Editing a minibinder against a Chloroflexota ferritin family protein

A glycine, lacking a side chain, left an open patch on a helix of the target, a ferritin family protein from Chloroflexota. A 63-residue minibinder laid its two helices over this patch. All structures and binding effects described here were predicted, and none was measured.

Target sequence: MMDDAQKRMETLKKAMAIELKEKGFYLAAAEAAVNPVAKQLFERLALEEDVHAERFKAIEAELSKGHDWPVAVAAPSSGGAHLKAVVSAFNKGASPKYVVAARSELDAMKQAMAKELEAYDMYRTRASETGSQAEKKFYTTLAGEERGHHLALLDSYEYLTDPAGWYTVKEKWTLEG

Starting binder: MLSIAQLERRAERYRGYFLSFLRDLAEMPDDFSPEARAYFAEQAEYSFRRYRIAIAEIRRQLR

Predicted complex (target, then binder):
């Protein structure tokens, strides 16, 4: 039977591997992307996954010293601000001239959405299982950030598949909100 | 131009995001940072706006 300390370390190692793999995926997608909205999205998400990987690395270093889960990374406010900038850029019109998205770019967004959902589920599960408040806060924040990534991917996908309709509704929406 | 069915799926997804972020806010311990709370609140607000946009387009197409 796996105890909580064993679940903690197994989740940490798996999470680090996932975040590094996601970083690599987004870097490759950004390099291949021609559509400027897709390229900018993938670049920003790669930075987010790098930040996540570095946070897990710092936690692993503290745990390997025999210290407890660090409080300083429990609520990464800079991660939240970074994600806010990604969403803000799309909403405020990092408005490049409309360019038709390649099928490969749209497929990469769909693939990414599935990966973000998987990461979200893992982090929510660990947050619910841990007895550590610092660990719970950390995974709760990370899960929210992963769901924010999924939302950014979905919104960008919808924009790139129907930019004219997206703009028309955005104009009406700004009058309402 | 999206179909009604496509818009309904879009609306349901945005509604799901909205409810998820609201649940996280409601369950969030009082000692979470103001920045973390602001992030979840902003994502909930954005999700709701996208939901309303999809609903408005559905209503427009049905007129």
């Amino acid at each position: 039977m796996m105890d909580d300390a064993q679940k903690r370390m197994e989740t940490l190692k798996k999470a680090m591997a996932i975040e590094l793999k996601e970083k690599g995926f987004y870097l490759a997608a950004a390099e291949a992307a021609v559509n400027p909205v897709a390229k900018q999205l993938f670049e920003r998400l790669a930075l987010e996954e790098d930040v996540h990987a570095e946070r897990f690395k710092a936690i692993e270093a503290e745990l390997s010293k025999g210290h407890d889960w660090p409080v300083a990374v429990a609520a990464p406010s800079s991660g939240g601000a970074h994600l806010k900038a990604v969403v803000s850029a799309f909403n405020k019109g990092a408005s490049p001239k409309y360019v038709v998205a390649a099928r490969s770019e749209l497929d990469a967004m769909k693939q990414a959405m599935a990966k973000e959902l998987e990461a979200y589920d893992m982090y929510r599960t660990r947050a619910s299982e841990t007895g550590s408040q610092a660990e719970k806060k950390f995974y709760t924040t990370l899960a929210g950030e992963e769901r924010g990534h999924h939302l950014a991917l979905l919104d960008s996908y919808e924009y790139l598949t129907d930019p004219a309709g997206w703009y028309t509704v955005k104009e009406k929406w700004t009058l309402e909100g | 131009m999206l179909s009604i069915a496509q818009l309904e799926r879009r609306a349901e997804r945005y509604r799901g995001y909205f409810l998820s972020f609201l649940r996280d806010l409601a369950e969030m311990p009082d000692d979470f940072s103001p920045e973390a709370r602001a992030y979840f609140a902003e994502q909930a607000e954005y999700s709701f706006r996208r939901y309303r946009i999809a609903i408005a387009e559905i209503r427009r197409q049905l007129r």

The binder's F21 and F40 covered that glycine, G144. Its Y14, Y17 and Y46 gathered around target L151, while its D24, D31 and R50 formed salt bridges with target R124, K137 and D155, respectively. Each mutant was made from the running best, initially this binder, and compared with it.

The first mutant combined Y14W and F21M in helix 1. Y14 had rested on target L151 and L154 and hydrogen-bonded to D155 and E158, while F21 lay against target G144 and R147. Predicted binding was essentially unchanged, and neither edit was kept. W14 lost the bond to D155 and M21 left G144, but gains elsewhere, including a hydrogen bond from binder D24 to target Y120, may have compensated.

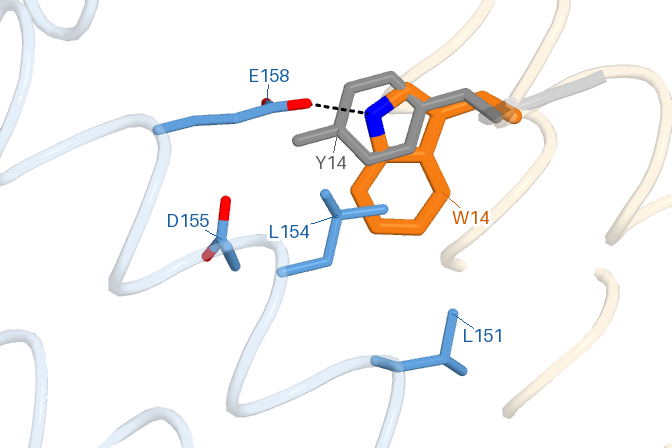
Y14W beside target L151, L154, D155 and E158, with the old side chain gray, the new one orange and target residues blue. These views use one predicted model apiece and draw its polar contacts as dashes; the description keeps to bonds found in a majority of the models.

In helix 2, F40W replaced the ring lying on target T141 and G144, and R50Q replaced the arginine touching target D155 and W166. The pair was computed to be unfavorable and was dropped. The binder could not be placed reliably, perhaps because tryptophan crowded the glycine patch or glutamine lacked the charge for D155.

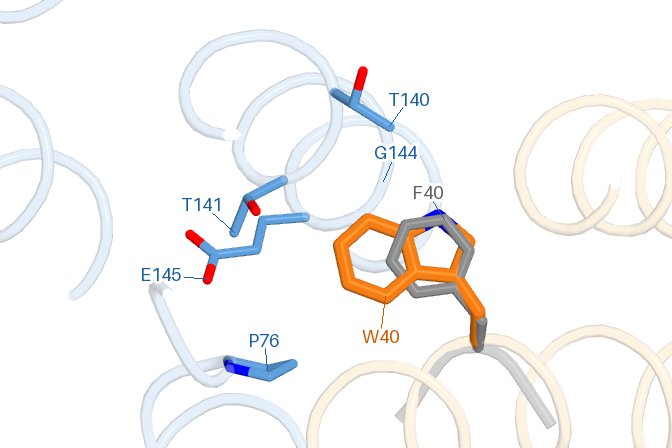
F40W near target T141, G144 and E145.

Next came Q43A and Y46N. Q43 had only grazed target G148 and L151, whereas Y46 covered L151 and hydrogen-bonded to target D155. These edits were predicted to diminish binding and were set aside. No dependable arrangement emerged; asparagine was probably too short and polar to do both of tyrosine's jobs.

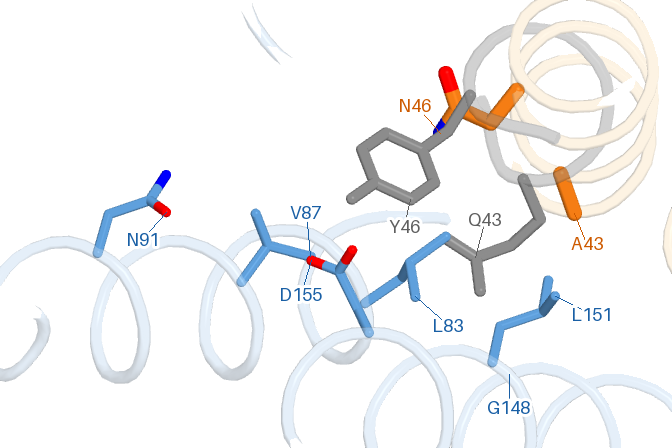
Q43A and Y46N with target G148, L151 and D155.

Y17F removed a hydroxyl bonded to target H150, and A36Y enlarged a helix 2 residue that had no stable contact. This mutant was predicted to boost binding and became the running best. F17 still nestled among target R147, H150, L151 and L154. Y36 reached the target loop at V73, A75 and P76, touched T141, and hydrogen-bonded to R55, E145 and the A74 backbone. That added surface plausibly helped, although neither edit was tested alone.

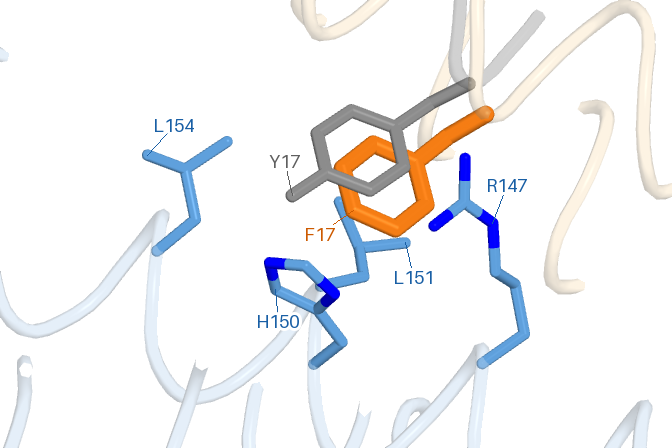
Y17F among target R147, H150, L151 and L154.

L2W altered a residue near the binder's N terminus that brushed target D162, while R13V shortened one resting on target L154. The computed effect was neutral, so the running best stood. W2 met target E158 and hydrogen-bonded to D162, but V13 scarcely reached L154, suggesting an even trade.

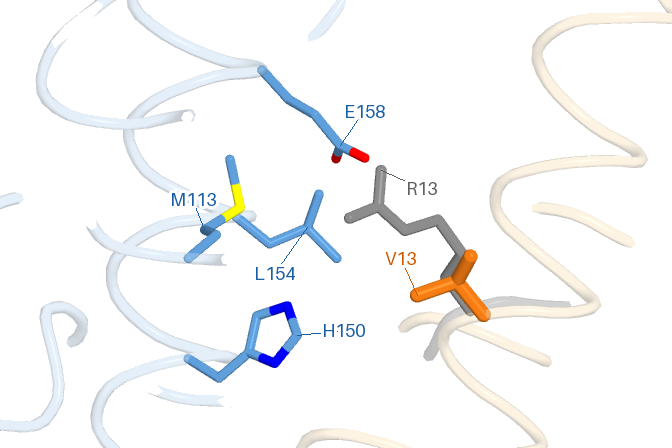
R13V near target H150, L154 and E158.

S47V and A56F enlarged helix 2 residues that had lightly touched target L151 and V169, respectively. Computed to be unfavorable, they were discarded. V47 settled against L151 and F56 against target E176, so the contacts did not explain the decline.

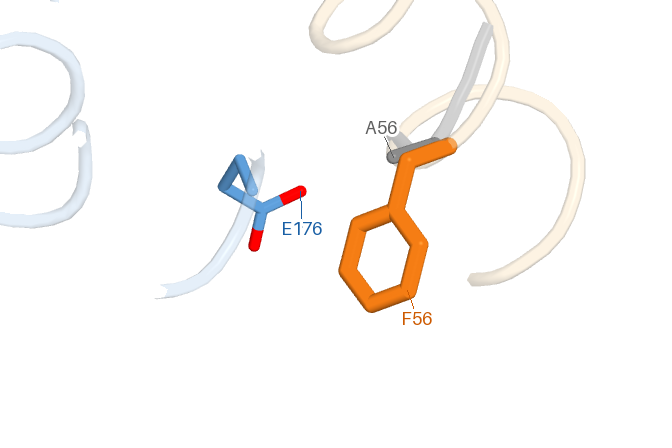
A56F beside target E176, with the old binder overlaid on the new pose.

Y14F removed the hydroxyl bonded to target D155 and E158, and R49W replaced an arginine that by then had no regular partner. Predicted binding stayed about level, and the edits were not retained. F14 preserved the ring's packing, and W49 lay against target K172, W173 and E176. Either the hydroxyl mattered little or the new packing offset its loss.

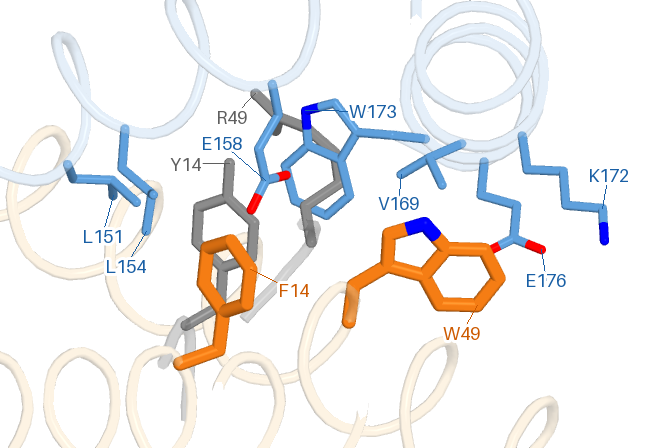
Y14F and R49W with target L151, L154, E158 and W173.

D24S and D31S neutralized the helix 1 aspartate paired with target R124 and the loop aspartate paired with target K137. The mutant was predicted to diminish binding sharply and was rejected. It found no convincing placement, suggesting that one or both salt bridges anchored this end of the binder.

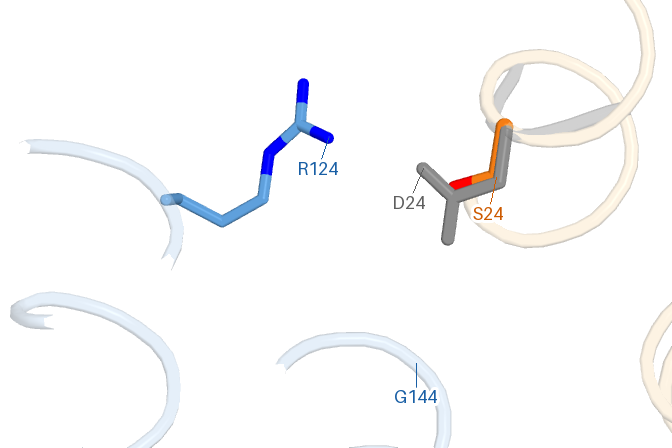
D24S overlaid on the earlier pose, near target R124 and G144.

M1K changed the binder's first residue, which had no lasting contact, and E35I changed a helix 2 glutamate lying on target P76. Together they were computed to be unfavorable and went no further. The binder sat differently, with I35 against target G80 and K84 and K1 still free. The hydrophobic isoleucine may have encouraged a poorer arrangement.

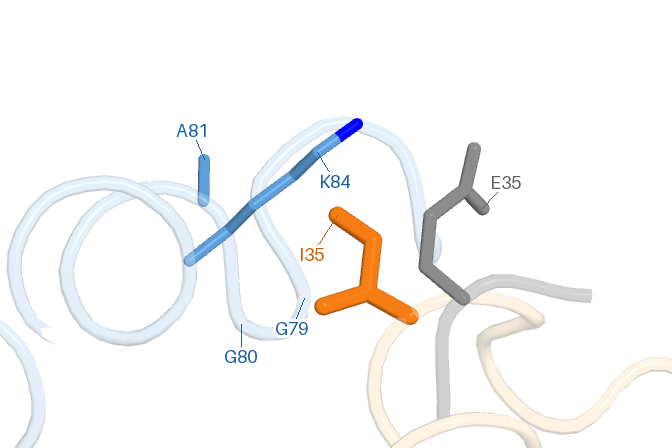
E35I near target G80 and K84, with the old binder overlaid on the new pose.

D24R reversed the charge facing target R124, while Y46F removed the hydroxyl bonded to target D155 from the ring on L151. This combination was computed to be strongly unfavorable and was dropped. Its position on the target was uncertain. Repulsion between the arginines was a likely cause, though the missing hydrogen bond could have contributed.

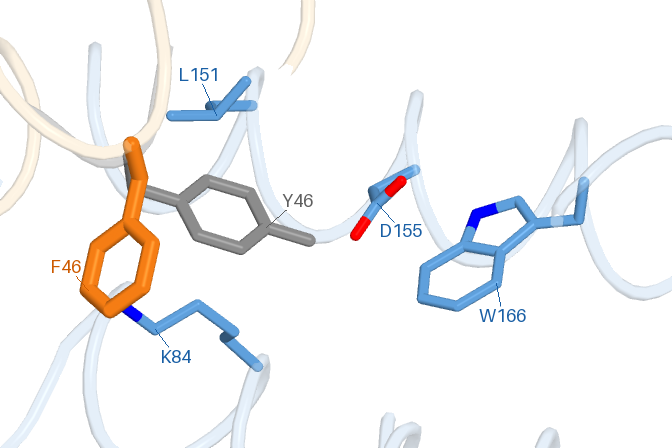
Y46F overlaid on the earlier pose, with target K84, L151 and D155.

R49E and R52A removed two helix 2 arginines, neither in sustained contact with the target. Predicted to boost binding, both edits entered the running best. E49 formed a salt bridge with target K84, and A52 lay against target W173, hydrogen-bonding to it through the backbone. Less positive charge and less bulk may have eased the helix's approach.

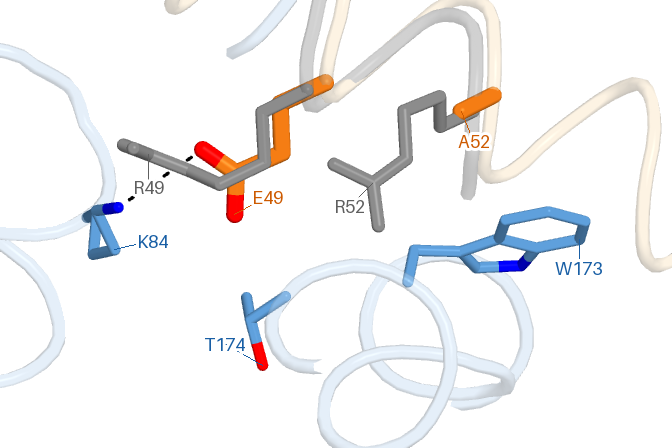
R49E and R52A with target K84, W173 and T174.

D24A took away the carboxylate facing target R124, and E35D shortened the side chain on target P76. They were predicted to diminish binding greatly, leaving the running best in place. No trustworthy complex resulted. Serine, arginine and alanine at position 24 had now all accompanied large losses, pointing to a need for negative charge, though each came with another edit.

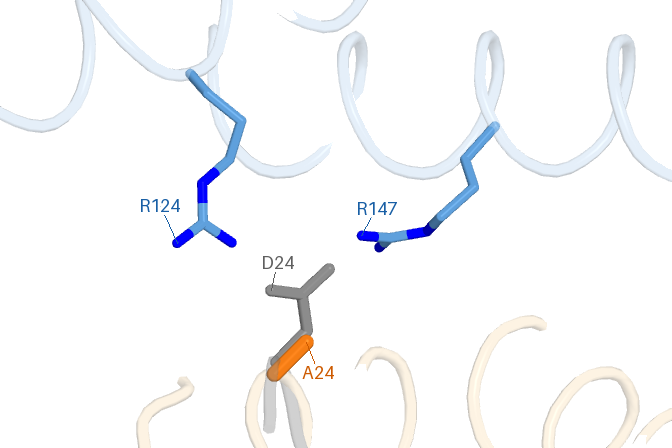
D24A overlaid on the earlier pose, beside target R124 and R147.

Y39K replaced a ring lying on target P76 and E145, and E49G removed the partner of target K84. The mutant was computed to be highly unfavorable and was discarded. It had no well-defined binding mode. Lysine may have suited the proline surface poorly, while glycine both forfeited the charge and could have loosened helix 2.

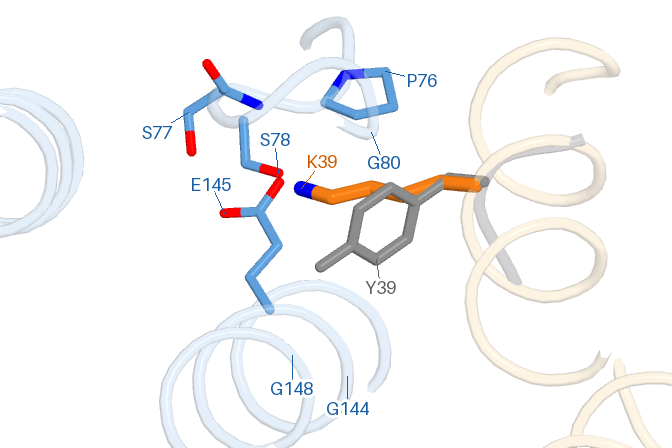
Y39K overlaid on the earlier pose, near target P76, G144 and E145.

Y36V and Y39M exchanged two tyrosines that both touched target P76 and E145, with Y36 also holding its hydrogen bonds. This pair was computed to be favorable and was carried forward. V36 kept only target P76 and T141, while M39 spanned P76, G144 and E145. Binder F21 regained G144, and binder D31 engaged target K137 more fully. Slimmer nonpolar side chains seemingly allowed a closer fit that outweighed the lost bonds.

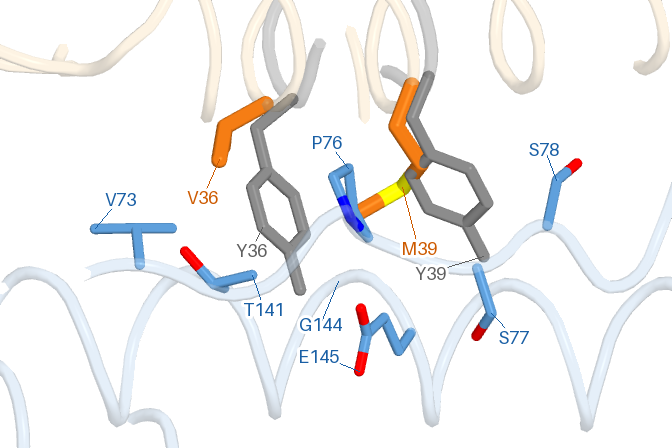
Y36V and Y39M with target P76, T141, G144 and E145.

Another mutant joined M1K, at the free terminus, to E57H, where glutamate had leaned on target T168. It was predicted to diminish binding severely and was not kept. The binder lacked a reliable position. Both edits shifted the charge in the positive direction, but the modest contact at stake hardly explained so large an effect.

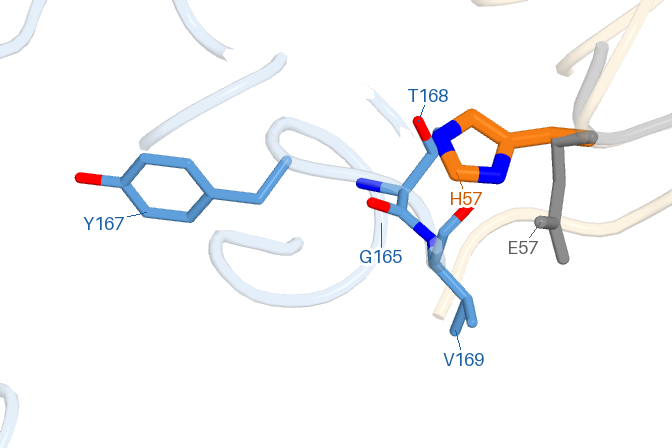
E57H overlaid on the earlier pose, near target Y167, T168 and V169.

D31N neutralized the partner of target K137, and R50Y replaced the arginine holding target D155 and the W166 backbone. The edits were computed to be very unfavorable and were abandoned. N31 retained just a backbone hydrogen bond to K137, while Y50 rested on D155 and W166 and bonded to target K170. Neutral contacts apparently could not substitute for the salt bridges.

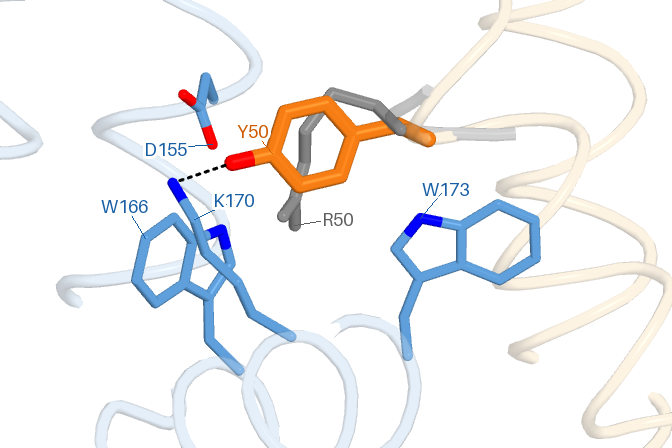
R50Y among target D155, W166, K170 and W173.

M39T shortened the side chain on target P76, G144 and E145, and Y46N replaced the tyrosine on target K84, L151 and D155. Predicted to diminish binding steeply, this mutant was rejected. The binder shifted, and neither new residue held a contact, probably for lack of reach. Salt bridges gained along helix 1 did not make up the difference.

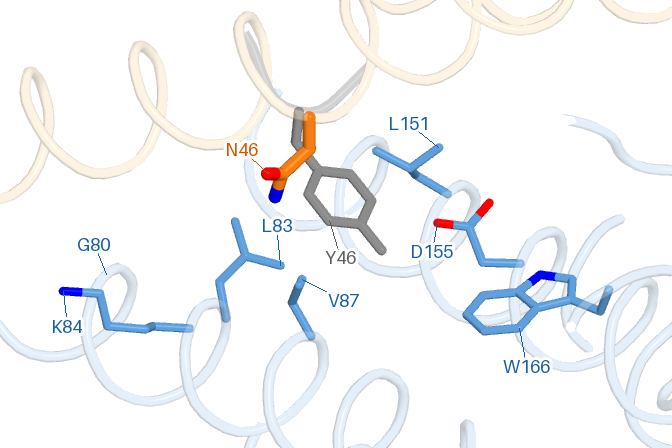
Y46N near target K84, L151 and D155.

The overall best was therefore the design obtained with Y36V and Y39M. Relative to the start it carried Y17F, A36V, Y39M, R49E and R52A, which together were predicted to boost binding greatly. Its interface was modelled with confidence, although the contacts first made by E49 and A52 no longer appeared.

Final binder: MLSIAQLERRAERYRGFFLSFLRDLAEMPDDFSPEVRAMFAEQAEYSFERYAIAIAEIRRQLR

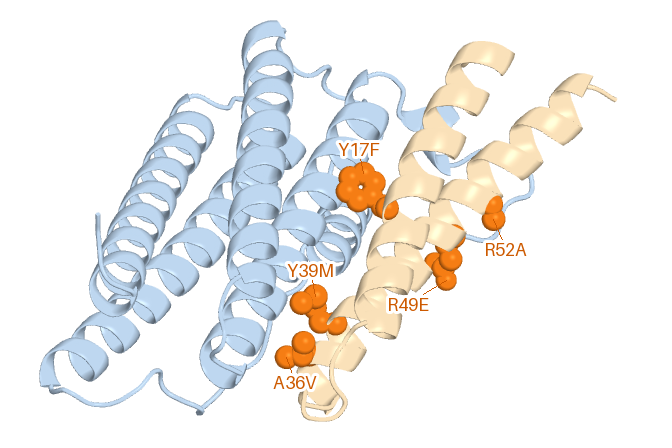
The final complex, with the target pale blue, the binder pale orange and side chains that differ from the start as orange spheres.

For this target, the predictions favored a nonpolar center flanked by complementary charges. Aromatic rings at binder positions 14, 17 and 46 covered target L151, with Y46 also bonding to D155. Binder F21 and F40 lay over target G144, and valine at 36 with methionine at 39 suited target P76 better than two tyrosines did. The preferred charges were acids at binder positions 24 and 31, facing target R124 and K137, and arginine at 50, facing target D155. At 49 and 52, glutamate and alanine did better than arginines.

Because edits came in pairs, each single preference remained an inference. Overall, the predictions argued against removing the salt bridges at 24, 31 and 50, shrinking Y46, placing a polar residue at 39, enlarging F40, or adding bulk merely to gain contacts.